The starting design is a 91-residue minibinder that lays its first two helices against a mostly helical face of a bacterial DUF2202 domain-containing protein. All structures here are models, and every verdict on binding comes from a computed assessment of the interface, not from measurement.

Target: MKIKNSAVSSSLTQTDVTKLLYMIEEEKMARDVYDALYEQTGLSIFDKISDSEQTHYSTLLKTASKLGVDTGSLSTQAGVFTDVTVQSLYDQLILQGSQSTSNAIGVGILIEETDISDLQTSIDETTVSSLDQVYSNLLNASLNHLWAFDSIA

Starting design: QSVFSEAQREAIRNFRGIFLANANKEDRREATEAILEFFRSLRSIKNLTKEQADAILQTFLKAMEEVVKGSELLKRILEEFKEAWNEAAKQ

Residues numbered above 100 are the target's, and all others named here are the binder's. Phe4, in the opening loop, joins Arg9 and Ile12 of helix 1 around the target's Trp147, while Arg16 hydrogen-bonds to Asn140 and Asn144. In helix 2, Ile35, Leu36 and Phe39 rest on Leu143. Salt bridges flank them, from Lys25 and Arg28 to Asp132, from Arg29 to Asp124, and from Arg43 to Glu113 and Asp150.

## Variant 1: Phe4

Swapping phenylalanine 4 to tyrosine leaves predicted binding about level. Either ring lies against Trp147, and the added hydroxyl finds no evident partner. Leu20 picks up a contact with Ser136, but the starting sequence remains the working design.

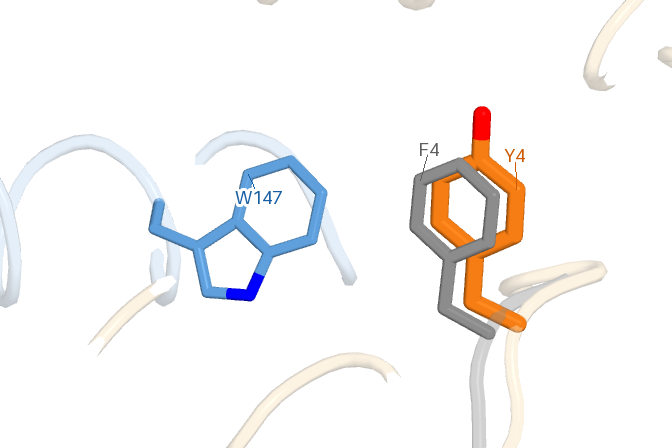
Phenylalanine 4 (gray) to tyrosine (orange), beside the target's Trp147 (blue). Each close-up shows one of several predicted models, with close polar atoms joined by dashes; only those that persist from model to model count as bonds in the text.

## Variant 2: Arg9 and Arg43

Arginine 9 to serine with arginine 43 to histidine gives a predicted loss. Ser9 still meets Trp147, but His43 only grazes Ile109, Asp150 and Ala153. Shorter and mostly uncharged, it gives up the salt bridges to Glu113 and Asp150, a likely cost, though the serine may contribute.

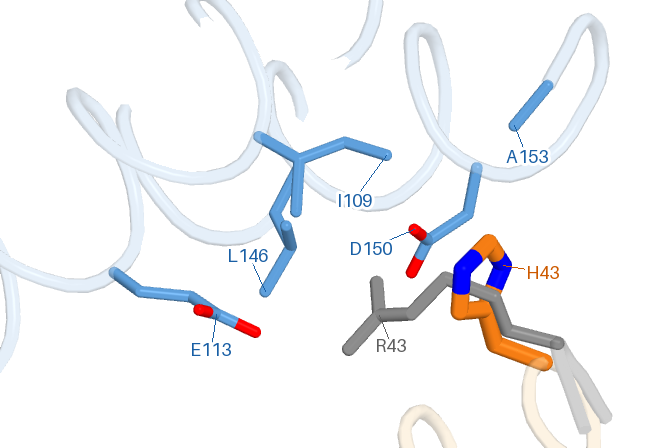
Arginine 43 to histidine, near the target's Ile109, Glu113 and Asp150.

## Variant 3: Leu36

With leucine 36 to tyrosine, the design is expected to be a weaker binder. This helix 2 position leaves Ile116 and Leu143 for Leu146 and Glu113, hydrogen-bonding to the latter, and Lys25 loses its salt bridge. The new bond apparently cannot replace leucine's nonpolar fit.

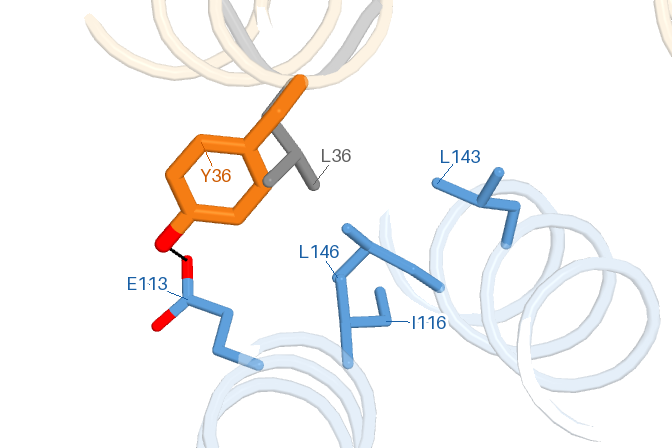
Leucine 36 to tyrosine, among the target's Glu113, Ile116, Leu143 and Leu146.

## Variant 4: Leu36

Leucine 36 to histidine brings a large predicted loss. Histidine keeps the contacts with Ile116 and Leu143 and adds a hydrogen bond to Glu113, while Arg29 slips off Gln120. Burying a polar ring against hydrophobic side chains may cost more than the bond returns.

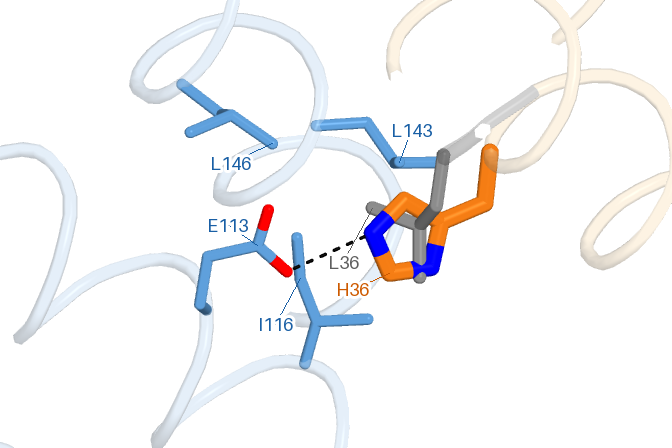
Leucine 36 to histidine, with the target's Glu113, Ile116 and Leu143.

## Variant 5: Gln1 and Arg16

Glutamine 1 to asparagine and arginine 16 to isoleucine together yield a predicted gain. Gln1 only brushes Ser151, and Asn1 has no lasting partner. Ile16 stays on Leu143 but gives up arginine's hydrogen bonds to Asn140 and Asn144. Elsewhere, Thr32 reaches Leu143 and the backbone of Arg9 bonds to Trp147, while Arg13 leaves Asn144 and Lys25 loses its bridge to Asp132.

A compact hydrophobic side chain plausibly suits Leu143 better, although neither swap is tested alone. Both enter the working design.

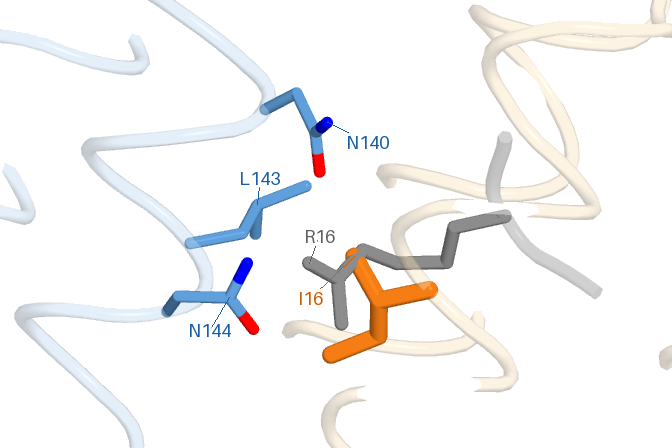
Arginine 16 to isoleucine, facing the target's Asn140, Leu143 and Asn144.

## Variant 6: Ile16 and Lys25

A weaker binder is expected from isoleucine 16 to alanine plus lysine 25 to arginine. Ala16 no longer reaches Leu143, nor does Thr32. Arg25 preserves the hydrogen bonds to the backbone of Ile123 and Thr126 but stops leaning on Ile123. Thinner packing at either site could be responsible.

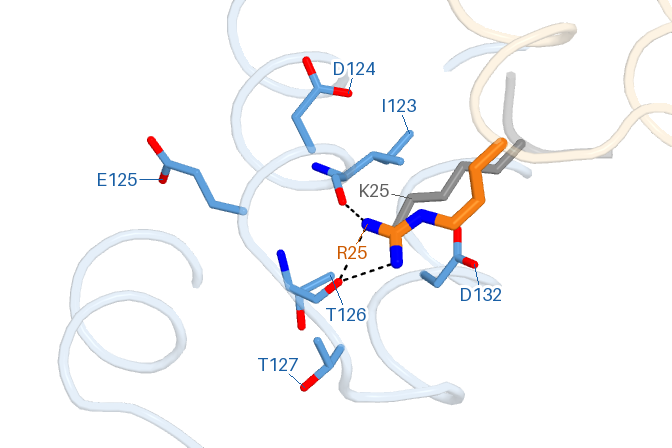
Lysine 25 to arginine, by the target's Ile123, Thr126 and Asp132.

## Variant 7: Arg29

Changing arginine 29 to asparagine produces a predicted loss. In helix 2, the arginine lies along Gln120 and pairs with Asp124, whereas asparagine offers Asp124 only a neutral hydrogen bond. Thr32 and Glu33 move onto Gln120 and Lys25 regains Asp132, yet these seem not to make up for the lost reach and charge.

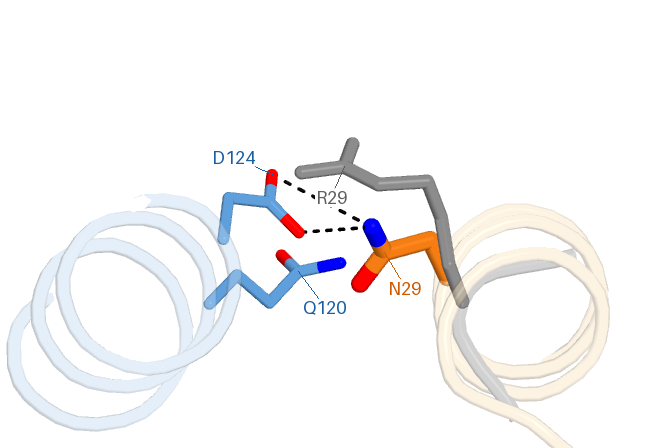
Arginine 29 to asparagine, opposite the target's Gln120 and Asp124.

## Variant 8: Leu20 and Arg29

This variant combines leucine 20 to glutamine with arginine 29 to glutamine and is expected to bind more weakly. Gln20 remains against Asn140 and adds hydrogen bonds to it and Asn137. Gln29 trades the Asp124 salt bridge for a hydrogen bond and leaves Gln120. The resemblance to variant 7 suggests position 29, without clearing position 20.

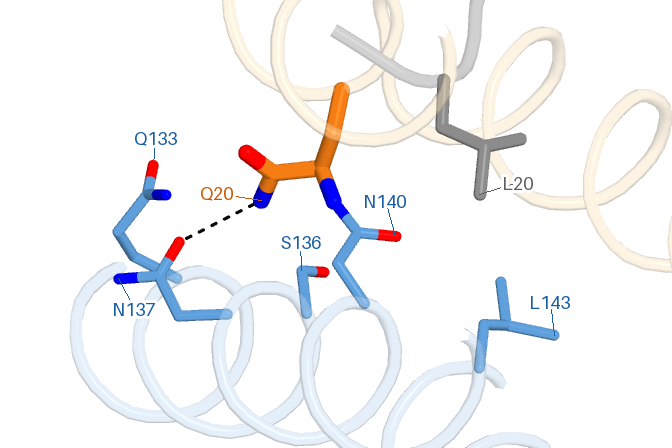
Leucine 20 to glutamine, near the target's Ser136, Asn137 and Asn140.

## Variant 9: Leu36

Leucine 36 to phenylalanine is expected to make a much weaker binder. The ring keeps Ile116 but exchanges Leu143 for Glu113 and Leu146, and Arg29 loses its bridge to Asp124. Since tyrosine and histidine also fare poorly, the shared problem may be a rigid ring where a branched aliphatic chain fits.

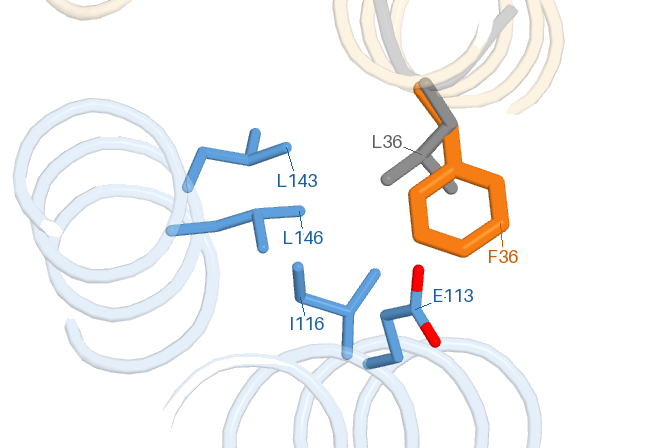
Leucine 36 to phenylalanine, amid the target's Glu113, Ile116, Leu143 and Leu146.

## Variant 10: Arg29 and Phe39

Pairing arginine 29 to asparagine with phenylalanine 39 to tryptophan causes a large predicted loss. Asn29 hydrogen-bonds to Asp124 and Gln120, and Trp39 keeps phenylalanine's neighbours, Leu146 and Trp147. However, Thr32 shifts from Leu139 and Leu143 to Gln120, and Arg9 loses its backbone bond to Trp147. The asparagine alone costs less in variant 7, so the bulky indole probably adds to the damage.

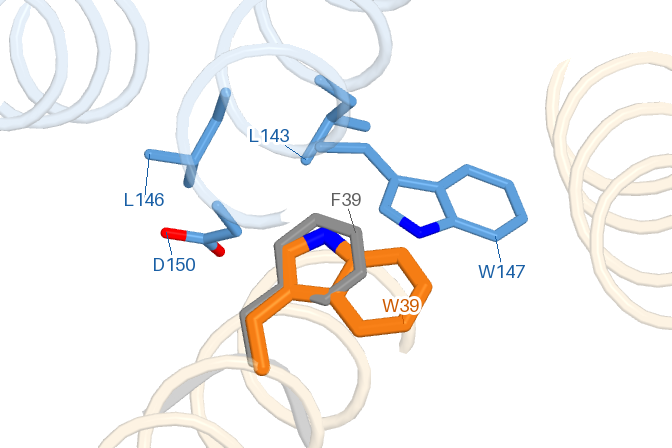
Phenylalanine 39 to tryptophan, beside the target's Leu146 and Trp147.

## Variant 11: Ser2 and Phe39

With serine 2 to asparagine and phenylalanine 39 to methionine, the design is expected to be a stronger binder. Loop position 2 makes no persistent contact in either form. Met39 holds Leu146 and Trp147, and neighbouring Phe38 now reaches Trp147 too. A flexible chain may let helix 2 settle more comfortably. Both swaps are carried forward.

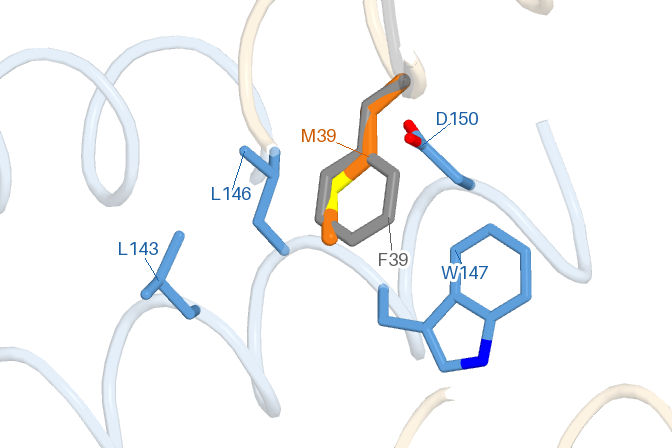
Phenylalanine 39 to methionine, with the target's Leu143, Leu146, Trp147 and Asp150.

## Variant 12: Ile12

Isoleucine 12 to phenylalanine delivers a predicted gain and joins the working design. Both side chains meet Trp147, but the aromatic ring presumably offers the indole a broader surface. Arg9 adds a hydrogen bond to that residue's backbone, while Thr32 and Leu36 lose touch with Leu143.

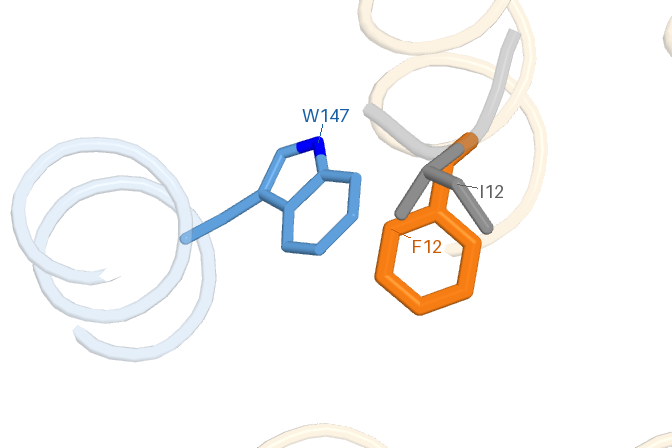
Isoleucine 12 to phenylalanine, next to the target's Trp147.

## Variant 13: Arg9 and Arg43

For arginine 9 to methionine with arginine 43 to asparagine, the predicted loss is large. Met9 still lies on Trp147 and Ser151 and keeps its backbone bond, but cannot make arginine's side-chain bond. Asn43 hydrogen-bonds to Asp150, forfeiting Ile109 and the salt bridges, and Arg28 loses a bond to Ser136. As in variant 2, removing positive charge beside Glu113 and Asp150 is a plausible cause, but the swaps cannot be separated.

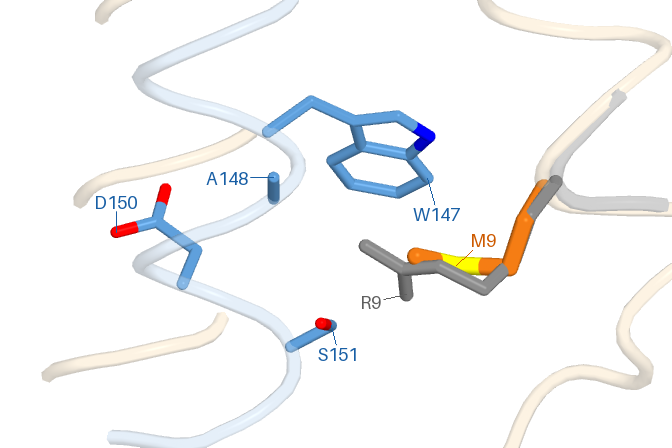
Arginine 9 to methionine, near the target's Trp147 and Ser151.

## Variant 14: Met39

Returning methionine 39 to phenylalanine results in a predicted loss. The ring gains Leu143, as does Leu36, but leaves Asp150, and Arg9 loses Ser151 and its hydrogen bonds with Trp147. Because Asn2 is still present, this isolates a preference for methionine, perhaps because it lets helix 1 sit closer. Met39 stays.

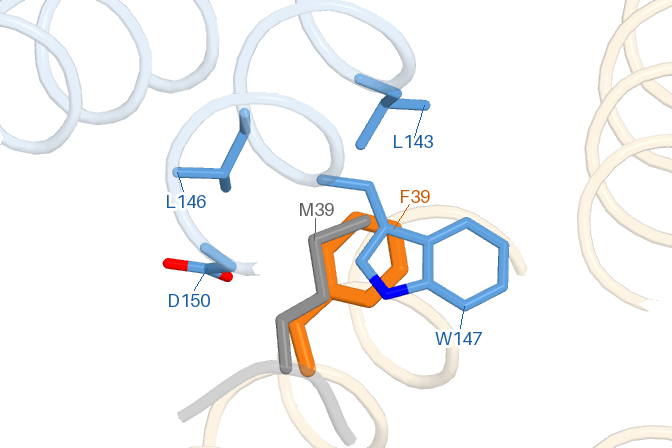
Methionine 39 to phenylalanine, among the target's Leu143, Leu146, Trp147 and Asp150.

## Variant 15: Leu20

Leucine 20 to tyrosine makes no appreciable difference to expected binding. This helix 1 side chain moves from Asn140 to Leu139 and Leu143, while Arg9 loses its bond to the Trp147 backbone and Arg28 its bond to Ser136. These changes may cancel, and the working design keeps leucine.

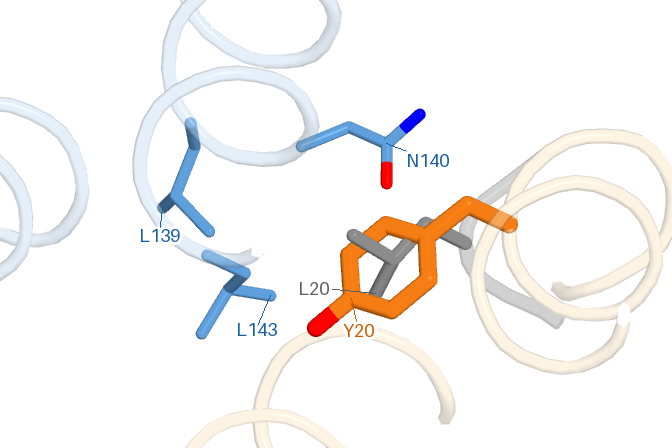
Leucine 20 to tyrosine, by the target's Leu139, Asn140 and Leu143.

## Variant 16: Phe12 and Ile16

Phenylalanine 12 to alanine together with isoleucine 16 to alanine is predicted to weaken binding. Ala12 still touches Trp147, but Ala16 leaves Leu143 and merely skims Asn140. Arg9 and Arg28 lose the same bonds as in variant 15. Methyl groups probably cover too little of this hydrophobic surface, though each swap's share is unknown.

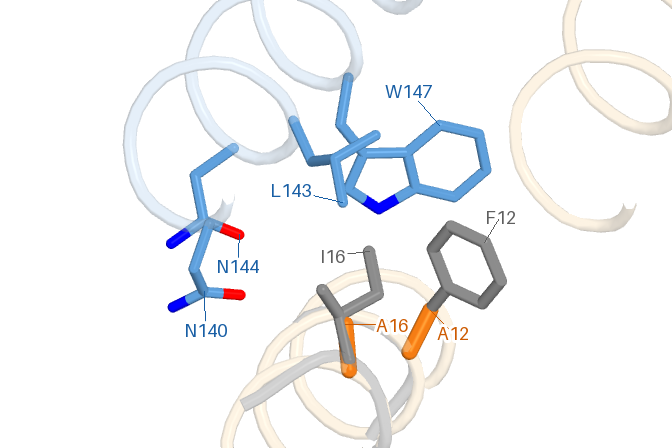
Phenylalanine 12 and isoleucine 16 to alanine, with the target's Asn140, Leu143 and Trp147.

## Variant 17: Lys25 and Leu36

Lysine 25 to arginine and leucine 36 to phenylalanine add up to a predicted loss. Arg25 stops resting on Ile123 but gains a bond to the Asp124 backbone and a salt bridge with Asp132. Phe36 extends beyond Ile116 to Glu113 and Leu146. Meanwhile Arg40 loses its bridge to Glu113, and Arg9 and Arg13 loosen their hold on Trp147. Given variant 9, the ring is the likelier cause.

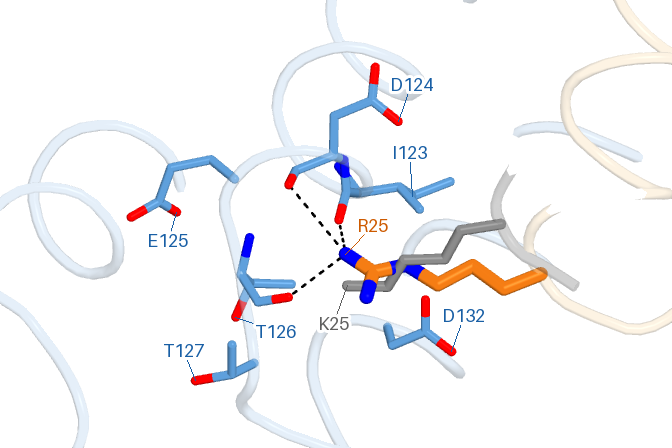
Lysine 25 to arginine, alongside the target's Ile123, Asp124, Thr126 and Asp132.

## The final design and what the target wants

The best design is variant 12, which carries Asn1, Asn2, Phe12, Ile16 and Met39. It is expected to be a much stronger binder than the start, and its interface is modelled with confidence.

Final design: NNVFSEAQREAFRNFIGIFLANANKEDRREATEAILEFMRSLRSIKNLTKEQADAILQTFLKAMEEVVKGSELLKRILEEFKEAWNEAAKQ

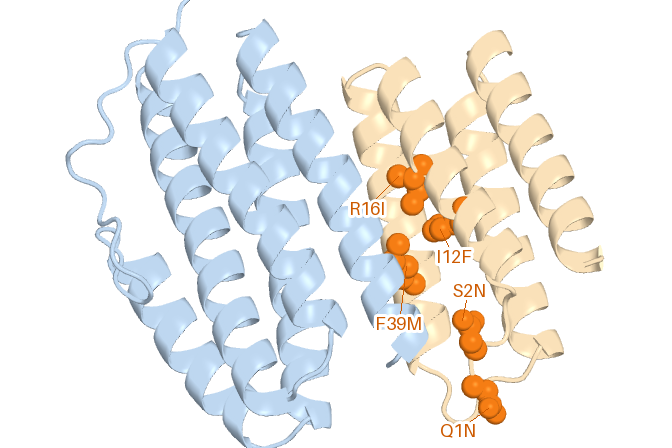
The final complex, with the target pale blue, the binder pale orange and the side chains that differ from the start as orange spheres.

The predictions favor a well-fitted hydrophobic centre over the target's Trp147, Leu143, Leu146 and Ile116. On the binder, that means phenylalanine at 12, flexible methionine at 39 and leucine at 36. Isoleucine at 16 also appears suitable, though its evidence comes only from paired swaps. Positions 4 and 20 tolerate tyrosine without benefit.

Around that centre, they favor long, positive side chains facing the target's acids: Arg29 near Asp124, although that salt bridge is absent from the final model, and probably Arg43 against Glu113 and Asp150. They argue against rings at 36 or 39, against shrinking 12 and 16 together, and against replacing Arg9 and Arg43 together. An added hydrogen bond is no assurance of a predicted gain when it comes at the expense of shape or charge.